Scientist: The target is a bacterial rubredoxin, with this sequence: MDRYQCRCQYVYDPVKGDATQGIAPMTPFADLPDSWVCPLCGLSKNFFVKEVGKPTSEQGHPTIKVTVKCFTTLRKAETCDMGEGTEHQLFEGATIHDLVEKLDIPMEAVMIVFVNNTEVDFQTVLKNGDRVALSPKTGGM

The starting binder is: SEEISLESFRRLMRRFDRRRVQRELQSYLAPDYDGEINDDDFEDMLNIFYVYYYRPTGDREEFLRVVREIINR

In silico complex, binder last:
Amino acid sequence: MDRYQCRCQYVYDPVKGDATQGIAPMTPFADLPDSWVCPLCGLSKNFFVKEVGKPTSEQGHPTIKVTVKCFTTLRKAETCDMGEGTEHQLFEGATIHDLVEKLDIPMEAVMIVFVNNTEVDFQTVLKNGDRVALSPKTGGM
Amino acid sequence: SEEISLESFRRLMRRFDRRRVQRELQSYLAPDYDGEINDDDFEDMLNIFYVYYYRPTGDREEFLRVVREIINR
């Protein structure tokens, strides 16, 4: 389902809907009643434009590549291992949180995150060429 | 009584036999990995070990006790 953007920069996200006007989640923009208006500025659907170049990286959407290593129980062949690491493509502006989701690792399983030898948190925005090391809570020595 | 920095810890550990230290760290951080451990992997393992064992308490004596066990195994 496609996102649509108002001239005021509000983005209608069909996954979220619009609870302020009774629009349920998973409602395509085309299914919005003609009486629906931008919740921020009040403009009608006619002033919305289909948002281009969003989440799938094809045809020039900006992406970054990062190299990820995982340690201990987080290690998975082909997706997150150590050594040379595994390259992953993300949209520009992606965070560590987004990377961990892409790797299908529960957030609570990751305790230690390093980017380029610096300890960081899950909200850290990644840049092209970043090297990421992930380690879990470990029970012991 | 002074806090051990990550940089000081890395310098300390590099004074010991790399192969011994590497084997011990790998047993905790990458036990099933059978590939080559490069210099970046070793540094990552030192960083993770420091954060896991030193940072939670800042207990210099306990941390050095654990380090000595690794070195002497």
């Amino acid at each position: 389902m496609d996102r649509y953007q108002c001239r005021c920069q509000y983005v209608y996200d069909p996954v979220k809907g619009d609870a302020t006007q009774g629009i349920a989640p998973m409602t395509p923009f085309a299914d919005l009643p003609d009486s629906w208006v931008c919740p921020l500025c009040g403009l009608s659907k006619n002033f919305f434009v289909k948002e281009v170049g969003k989440p799938t990286s094809e045809q020039g959407h900006p992406t970054i590549k990062v190299t990820v290593k995982c340690f201990t129980t987080l290690r998975k062949a082909e997706t997150c291992d150590m050594g040379e690491g595994t390259e992953h493509q993300l949209f520009e502006g992606a965070t560590i949180h987004d990377l961990v989701e892409k790797l299908d690792i529960p957030m609570e399983a990751v305790m230690i995150v390093f980017v380029n030898n610096t300890e960081v948190d899950f909200q850290t925005v990644l840049k092209n060429g970043d090297r990421v090391a992930l380690s879990p809570k470990t029970g012991g020595m | 009584s002074e806090e051990i920095s990550l940089e000081s810890f890395r310098r300390l550990m590099r004074r010991f036999d790399r192969r011994r230290v590497q084997r011990e760290l790998q047993s905790y951080l990458a036990p099933d990995y059978d590939g080559e451990i490069n210099d970046d992997d070793f540094e990552d393992m030192l960083n993770i070990f420091y954060v896991y064992y030193y940072r939670p308490t800042g207990d210099r004596e306990e941390f050095l006790r654990v380090v000595r066990e690794i070195i002497n195994r």

Colleague: All structures and binding effects here are model predictions, so experiments could show something different.

Scientist: A quick check on tyrosine in place of the binder's Asp40: gain, loss or wash?

Colleague: A predicted wash. Asp40 only grazes target Lys69 and Arg131, and tyrosine rests against Arg131 to no evident benefit. The starting design stays.

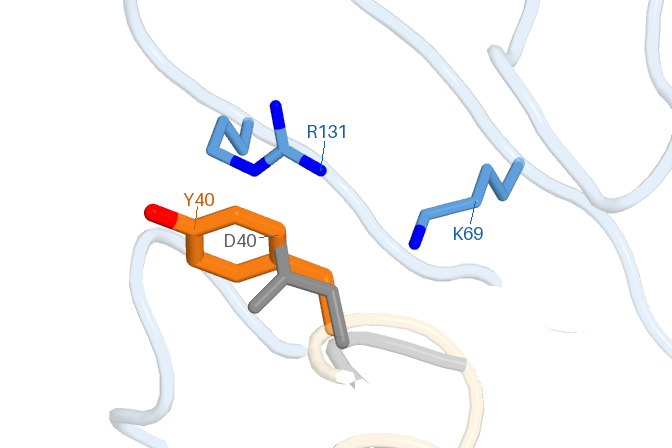
Tyrosine in place of Asp40 near Lys69 and Arg131, with the old side chain gray, the new one orange and target residues blue. Here and below, any dashes link polar atoms that lie close in one sampled model; only those that persist from model to model count as bonds in the text.

Scientist: Is the variant with methionine in place of Tyr52 a poorer binder?

Colleague: No, it is predicted to bind better. Tyrosine lies against target Thr138, while methionine also reaches Ile112, Lys137 and Gly139. Its flexible, nonpolar chain probably fits this surface more closely. This becomes the best design so far.

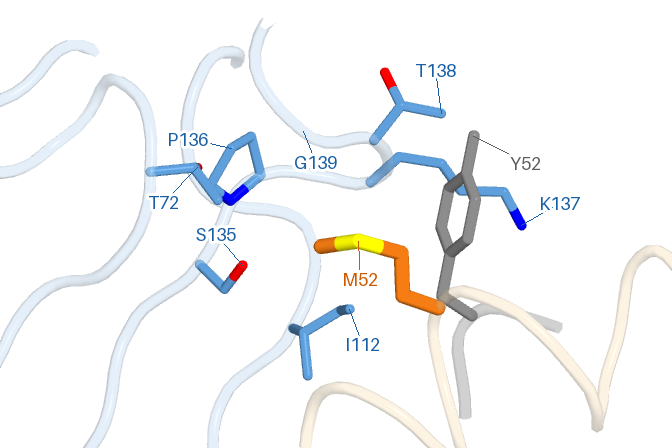
Methionine in place of Tyr52, with target Ile112 and Ser135 through Gly139.

Scientist: Does leucine in place of Ala30 improve binding?

Colleague: Yes, predicted binding improves, and the mutation is kept. This loop alanine touches target Arg75 and Met82. Leucine bridges Met82 and Phe71, plausibly burying more hydrophobic surface. The binder's Pro31 and Asp40 also gain backbone hydrogen bonds to target Arg75 and Asn117, respectively.

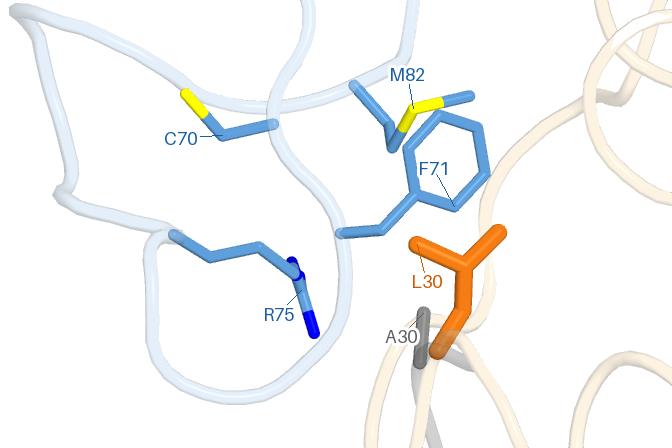
Leucine in place of Ala30, with target Phe71, Arg75 and Met82.

Scientist: Does leucine in place of Asp44 compromise binding?

Colleague: Yes, in the model it does, so aspartate stays. Leucine keeps the packing against target Phe71 and Ala133 and adds Phe114, but cannot make aspartate's hydrogen bond to Asn117. The binder's Asp40 loses its bond to that asparagine too. Those polar links seem worth more than the extra packing.

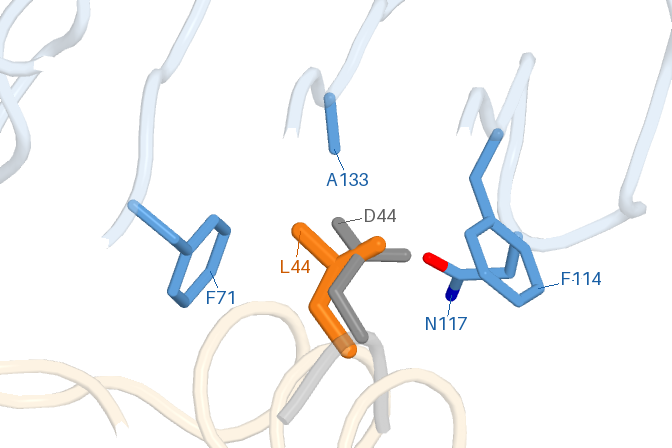
Leucine in place of Asp44, with target Phe71, Phe114, Asn117 and Ala133.

Scientist: Is binding gained or reduced with aspartate in place of Asn38, leucine in place of Pro56 and tyrosine in place of Leu64?

Colleague: Gained, by prediction, and all three carry forward. Asp38 turns a glancing contact with target Lys69 into a salt bridge. Leu56 settles against target Ile112 and Lys137, where proline has no steady contact. Position 64 stays off the interface. Either new interaction could help, but the credit can't be divided.

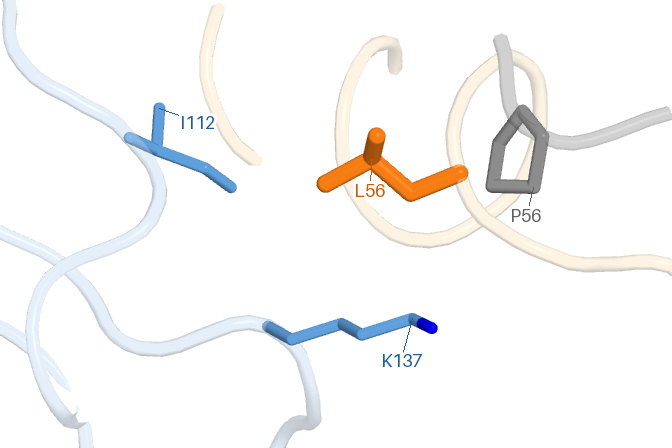
Leucine in place of Pro56, with target Ile112 and Lys137.

Scientist: Would threonine in place of Arg55 outcompete the best design so far?

Colleague: No, it would be expected to lose, so arginine stays. Arg55 forms a salt bridge with target Glu119. Short, neutral threonine loses that pairing, which likely explains the drop.

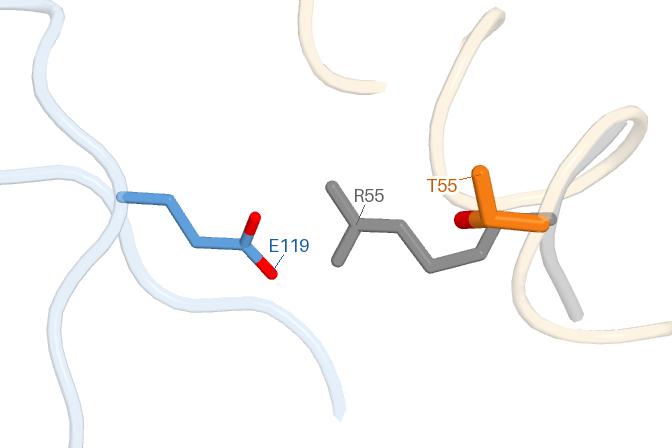
Threonine in place of Arg55, with target Glu119.

Scientist: Tyrosine in place of Leu12, arginine in place of Ser27 and serine in place of Thr57: gain, loss or wash?

Colleague: A computed wash. None of these positions holds a steady target contact before or after, and the mutations are dropped.

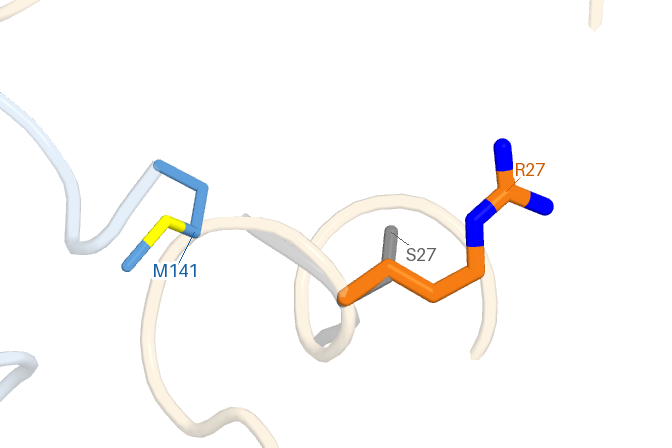
Arginine in place of Ser27, with target Met141.

Scientist: Does glutamate in place of Ser8 make a poorer binder?

Colleague: No, an equivalent one in the model. The new charge sits on the first helix, away from the target. Serine stays.

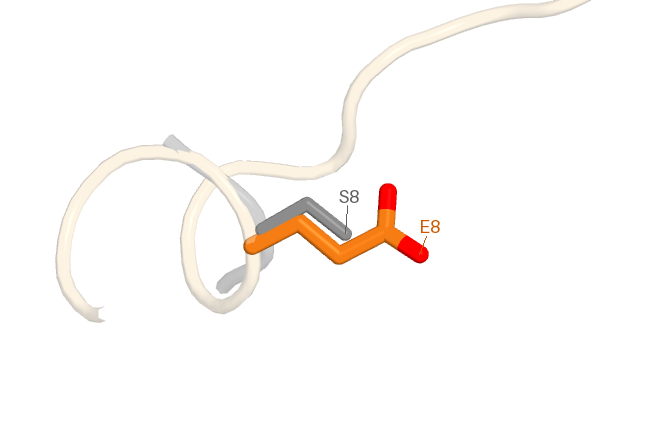
Glutamate in place of Ser8, with no target residue near enough to draw.

Scientist: Does binding improve with leucine in place of Tyr28, methionine in place of Val51 and histidine in place of Arg55?

Colleague: No, predicted binding declines, so none is kept. Position 28 remains peripheral, and Met51 retains valine's packing against target Ile112 and Phe114 while reaching Glu119. His55, however, gives up the salt bridge to Glu119. The threonine round makes that the likeliest cause, though this round doesn't isolate it.

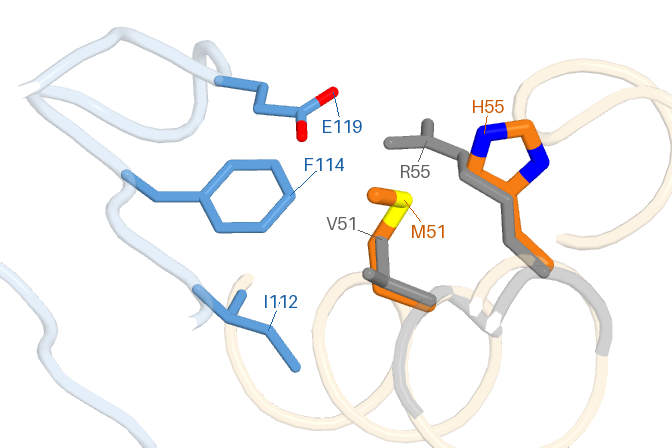
Methionine in place of Val51 and histidine in place of Arg55, with target Ile112, Phe114 and Glu119.

Scientist: Does isoleucine in place of Pro31 compromise binding?

Colleague: Yes, severely, according to the model. Proline's backbone hydrogen bonds to target Arg75. Isoleucine instead takes over target Phe71 and Met82 from the binder's Leu30, and the binder's Leu29 loses its backbone bond to target Thr72. Proline's rigid ring probably holds this loop in register, and it stays.

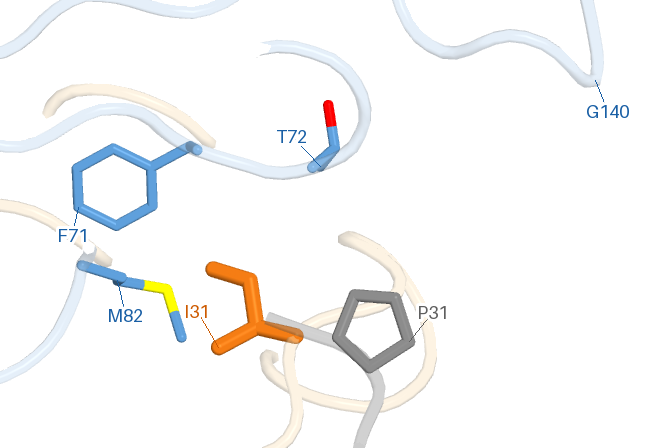
Isoleucine in place of Pro31, with target Phe71, Thr72 and Met82.

Scientist: Is binding gained or reduced with glutamine in place of Leu30, tryptophan in place of Tyr53 and alanine in place of Leu56?

Colleague: Greatly reduced, by prediction, and all are dropped. Gln30 gains a hydrogen bond to target Arg75 but puts a polar group against Phe71 and Met82. Ala56 no longer reaches target Ile112 and Lys137, and Trp53 loses a faint touch on Gly139. Weaker hydrophobic packing may be responsible, though no single mutation can be blamed.

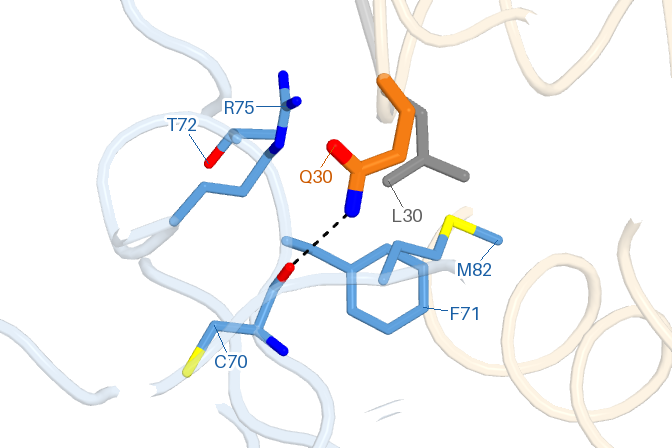
Glutamine in place of Leu30, with target Phe71, Arg75 and Met82.

Scientist: Would proline in place of Tyr28, valine in place of Leu29 and leucine in place of Tyr53 outcompete the best design so far?

Colleague: No, that variant is expected to lose heavily and is set aside. The model cannot place it reliably, so its contacts are unknown. Both tyrosines only brush the target, but Leu29 pairs backbones with target Thr72. A proline next door might distort that stretch of helix, though this is conjecture.

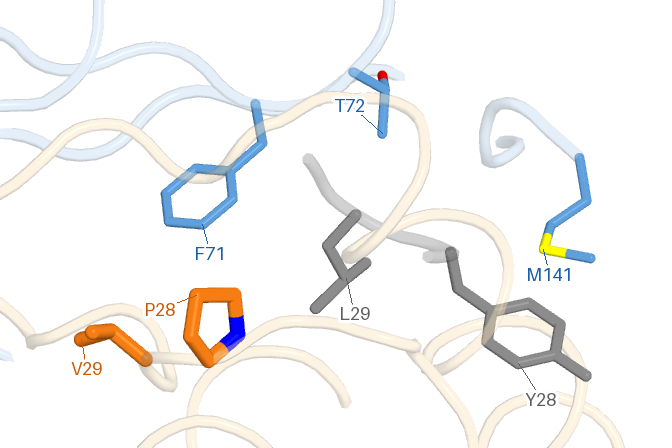
Proline in place of Tyr28 and valine in place of Leu29, overlaid on the earlier design's pose, with target Phe71, Thr72 and Met141.

Scientist: Methionine in place of Leu29, phenylalanine in place of Asn47 and glutamine in place of Arg55: gain, loss or wash?

Colleague: A large predicted loss, so none is kept. Met29 preserves the backbone bond to target Thr72. Phe47 lies against target Ile112, Phe114 and Glu119 but lacks asparagine's hydrogen bond to the Asn117 backbone, and Gln55 gives up the Glu119 salt bridge. Both polar losses may contribute.

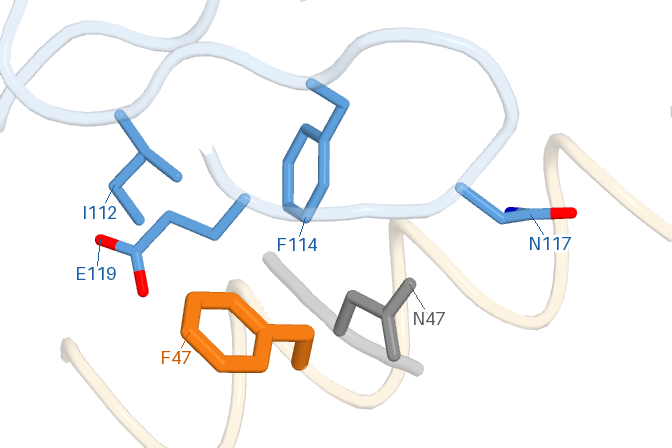
Phenylalanine in place of Asn47, with target Ile112, Phe114, Asn117 and Glu119.

Scientist: Is the variant with glutamate in place of Gln22 a poorer binder?

Colleague: No, it is modelled as equivalent. Neither side chain engages the target from this spot on the second helix. Glutamine stays.

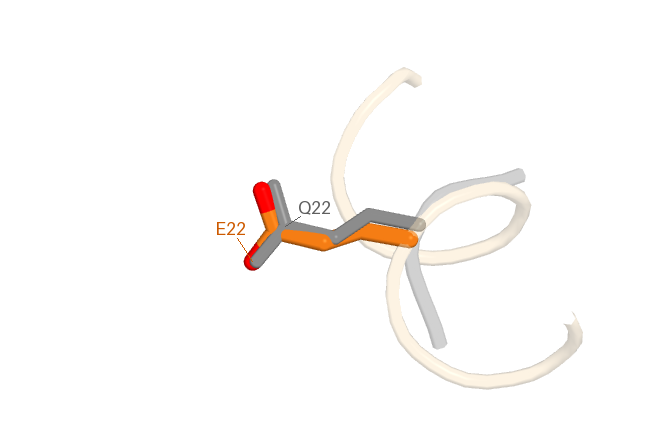
Glutamate in place of Gln22, with no target residue near enough to draw.

Scientist: Does binding improve with tryptophan in place of Leu6, alanine in place of Leu30 and serine in place of Asp40?

Colleague: No, predicted binding falls sharply, and all are dropped. Trp6 loses a light touch on target Phe114. Ala30 gives up target Phe71, undoing an earlier gain. By now Asp40 has a salt bridge to target Arg131 and a backbone bond to Asn117, and Ser40 keeps neither. These losses probably add up.

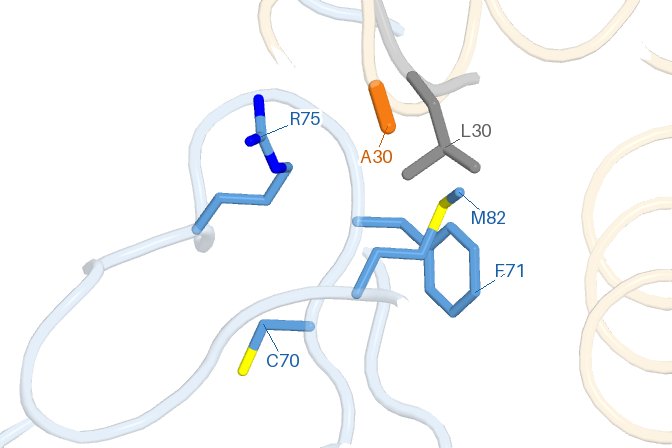
Alanine in place of Leu30, with target Phe71, Arg75 and Met82.

Scientist: Does lysine in place of Ser27 compromise binding?

Colleague: No, it matches the best design so far in the model. Like serine and arginine here, lysine finds no lasting target partner. Serine stays.

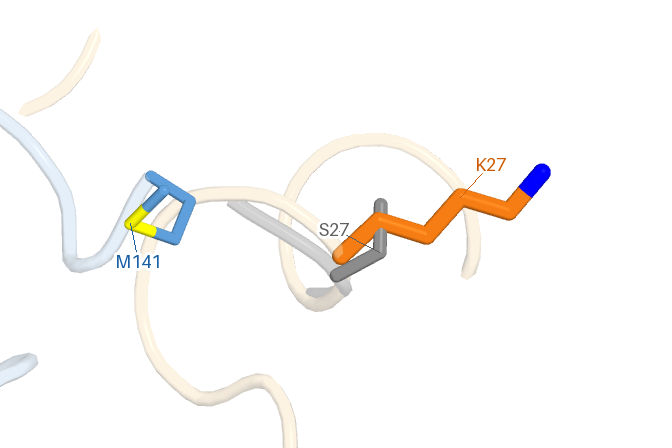
Lysine in place of Ser27, with target Met141.

Scientist: Is binding gained or reduced with methionine in place of Tyr28?

Colleague: Neither, by prediction. Tyrosine skims target Thr72, Gly139 and Gly140, and methionine skims only Thr72, so the ring seems to contribute little. The mutation isn't kept.

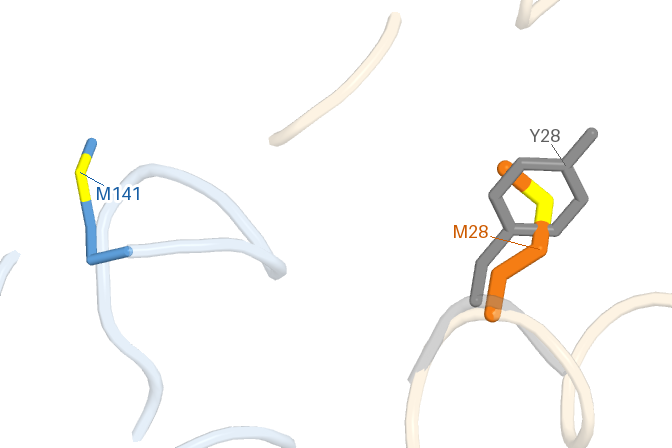
Methionine in place of Tyr28, with target Met141.

Scientist: Would methionine in place of Asn47 outcompete the best design so far?

Colleague: No, it would be expected to lose. Methionine still touches target Phe114 but, like phenylalanine, lacks the hydrogen bond to the Asn117 backbone. The binder's Val51 also slips off Phe114. This position seems to need its polar amide, so asparagine stays.

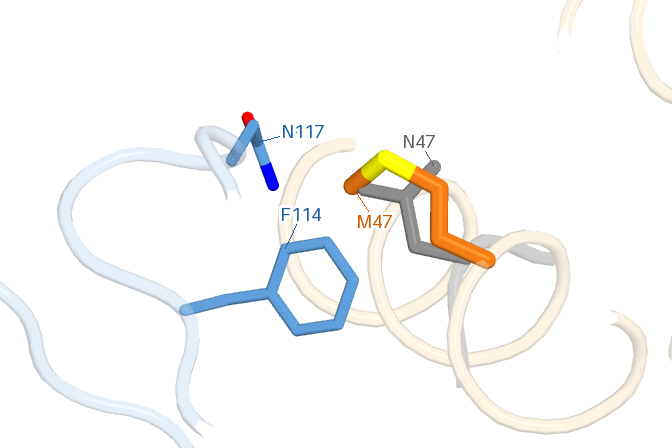
Methionine in place of Asn47, with target Phe114 and Asn117.

Scientist: Isoleucine in place of Leu46, leucine in place of Val66 and glutamine in place of Arg73: gain, loss or wash?

Colleague: A predicted gain, and all three are kept. None steadily touches the target before or after, and the binder's Asp44 even loses its packing against target Phe71. The contacts don't explain this result.

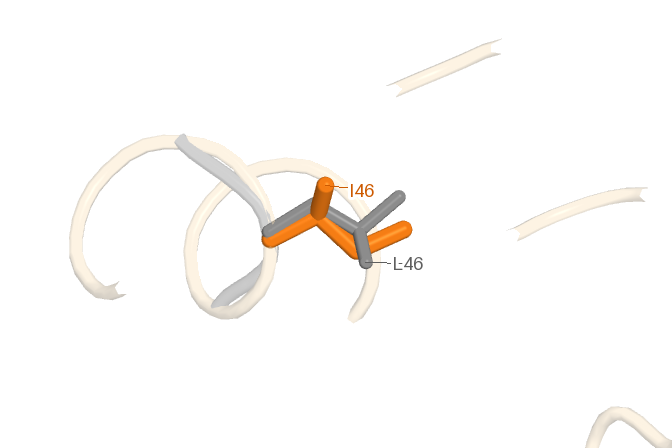
Isoleucine in place of Leu46, with no target residue near enough to draw.

Scientist: Which design is best overall?

Colleague: That one, with a confidently modelled interface and far better predicted binding than the start. Its sequence is: SEEISLESFRRLMRRFDRRRVQRELQSYLLPDYDGEIDDDDFEDMINIFYVMYYRLTGDREEFYRLVREIINQ

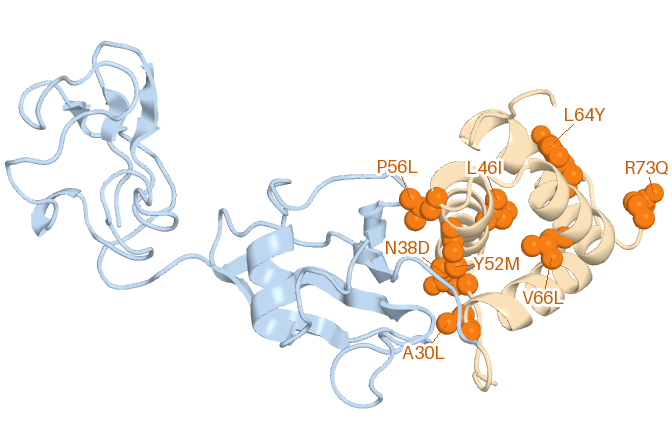
The final complex, with the target pale blue, the binder pale orange and side chains that differ from the start as orange spheres.

Scientist: What does this target want from a binder?

Colleague: The predictions favor hydrophobic packing bordered by specific polar bonds. In the binder's loop, that means Leu30 against target Phe71 and Met82, flanked by Leu29 and Pro31 making backbone bonds to target Thr72 and Arg75. Along the third helix, nonpolar Met45, Ile48, Val51, Met52 and Leu56 cover the target's Phe71, Ile112, Phe114 and the loop around Lys137.

At the border, the favored design pairs binder Asp38 and Asp41 with target Lys69, binder Asp40 with target Arg131, and binder Arg55 with target Glu119. The binder's Asp44 and Asn47 both hydrogen bond to target Asn117.

The predictions argue against making positions 44 or 47 hydrophobic, removing the charge at 55, shrinking Leu30 or replacing Pro31. The substitutions tried alone at binder positions 8, 22, 27 and 28 make little predicted difference.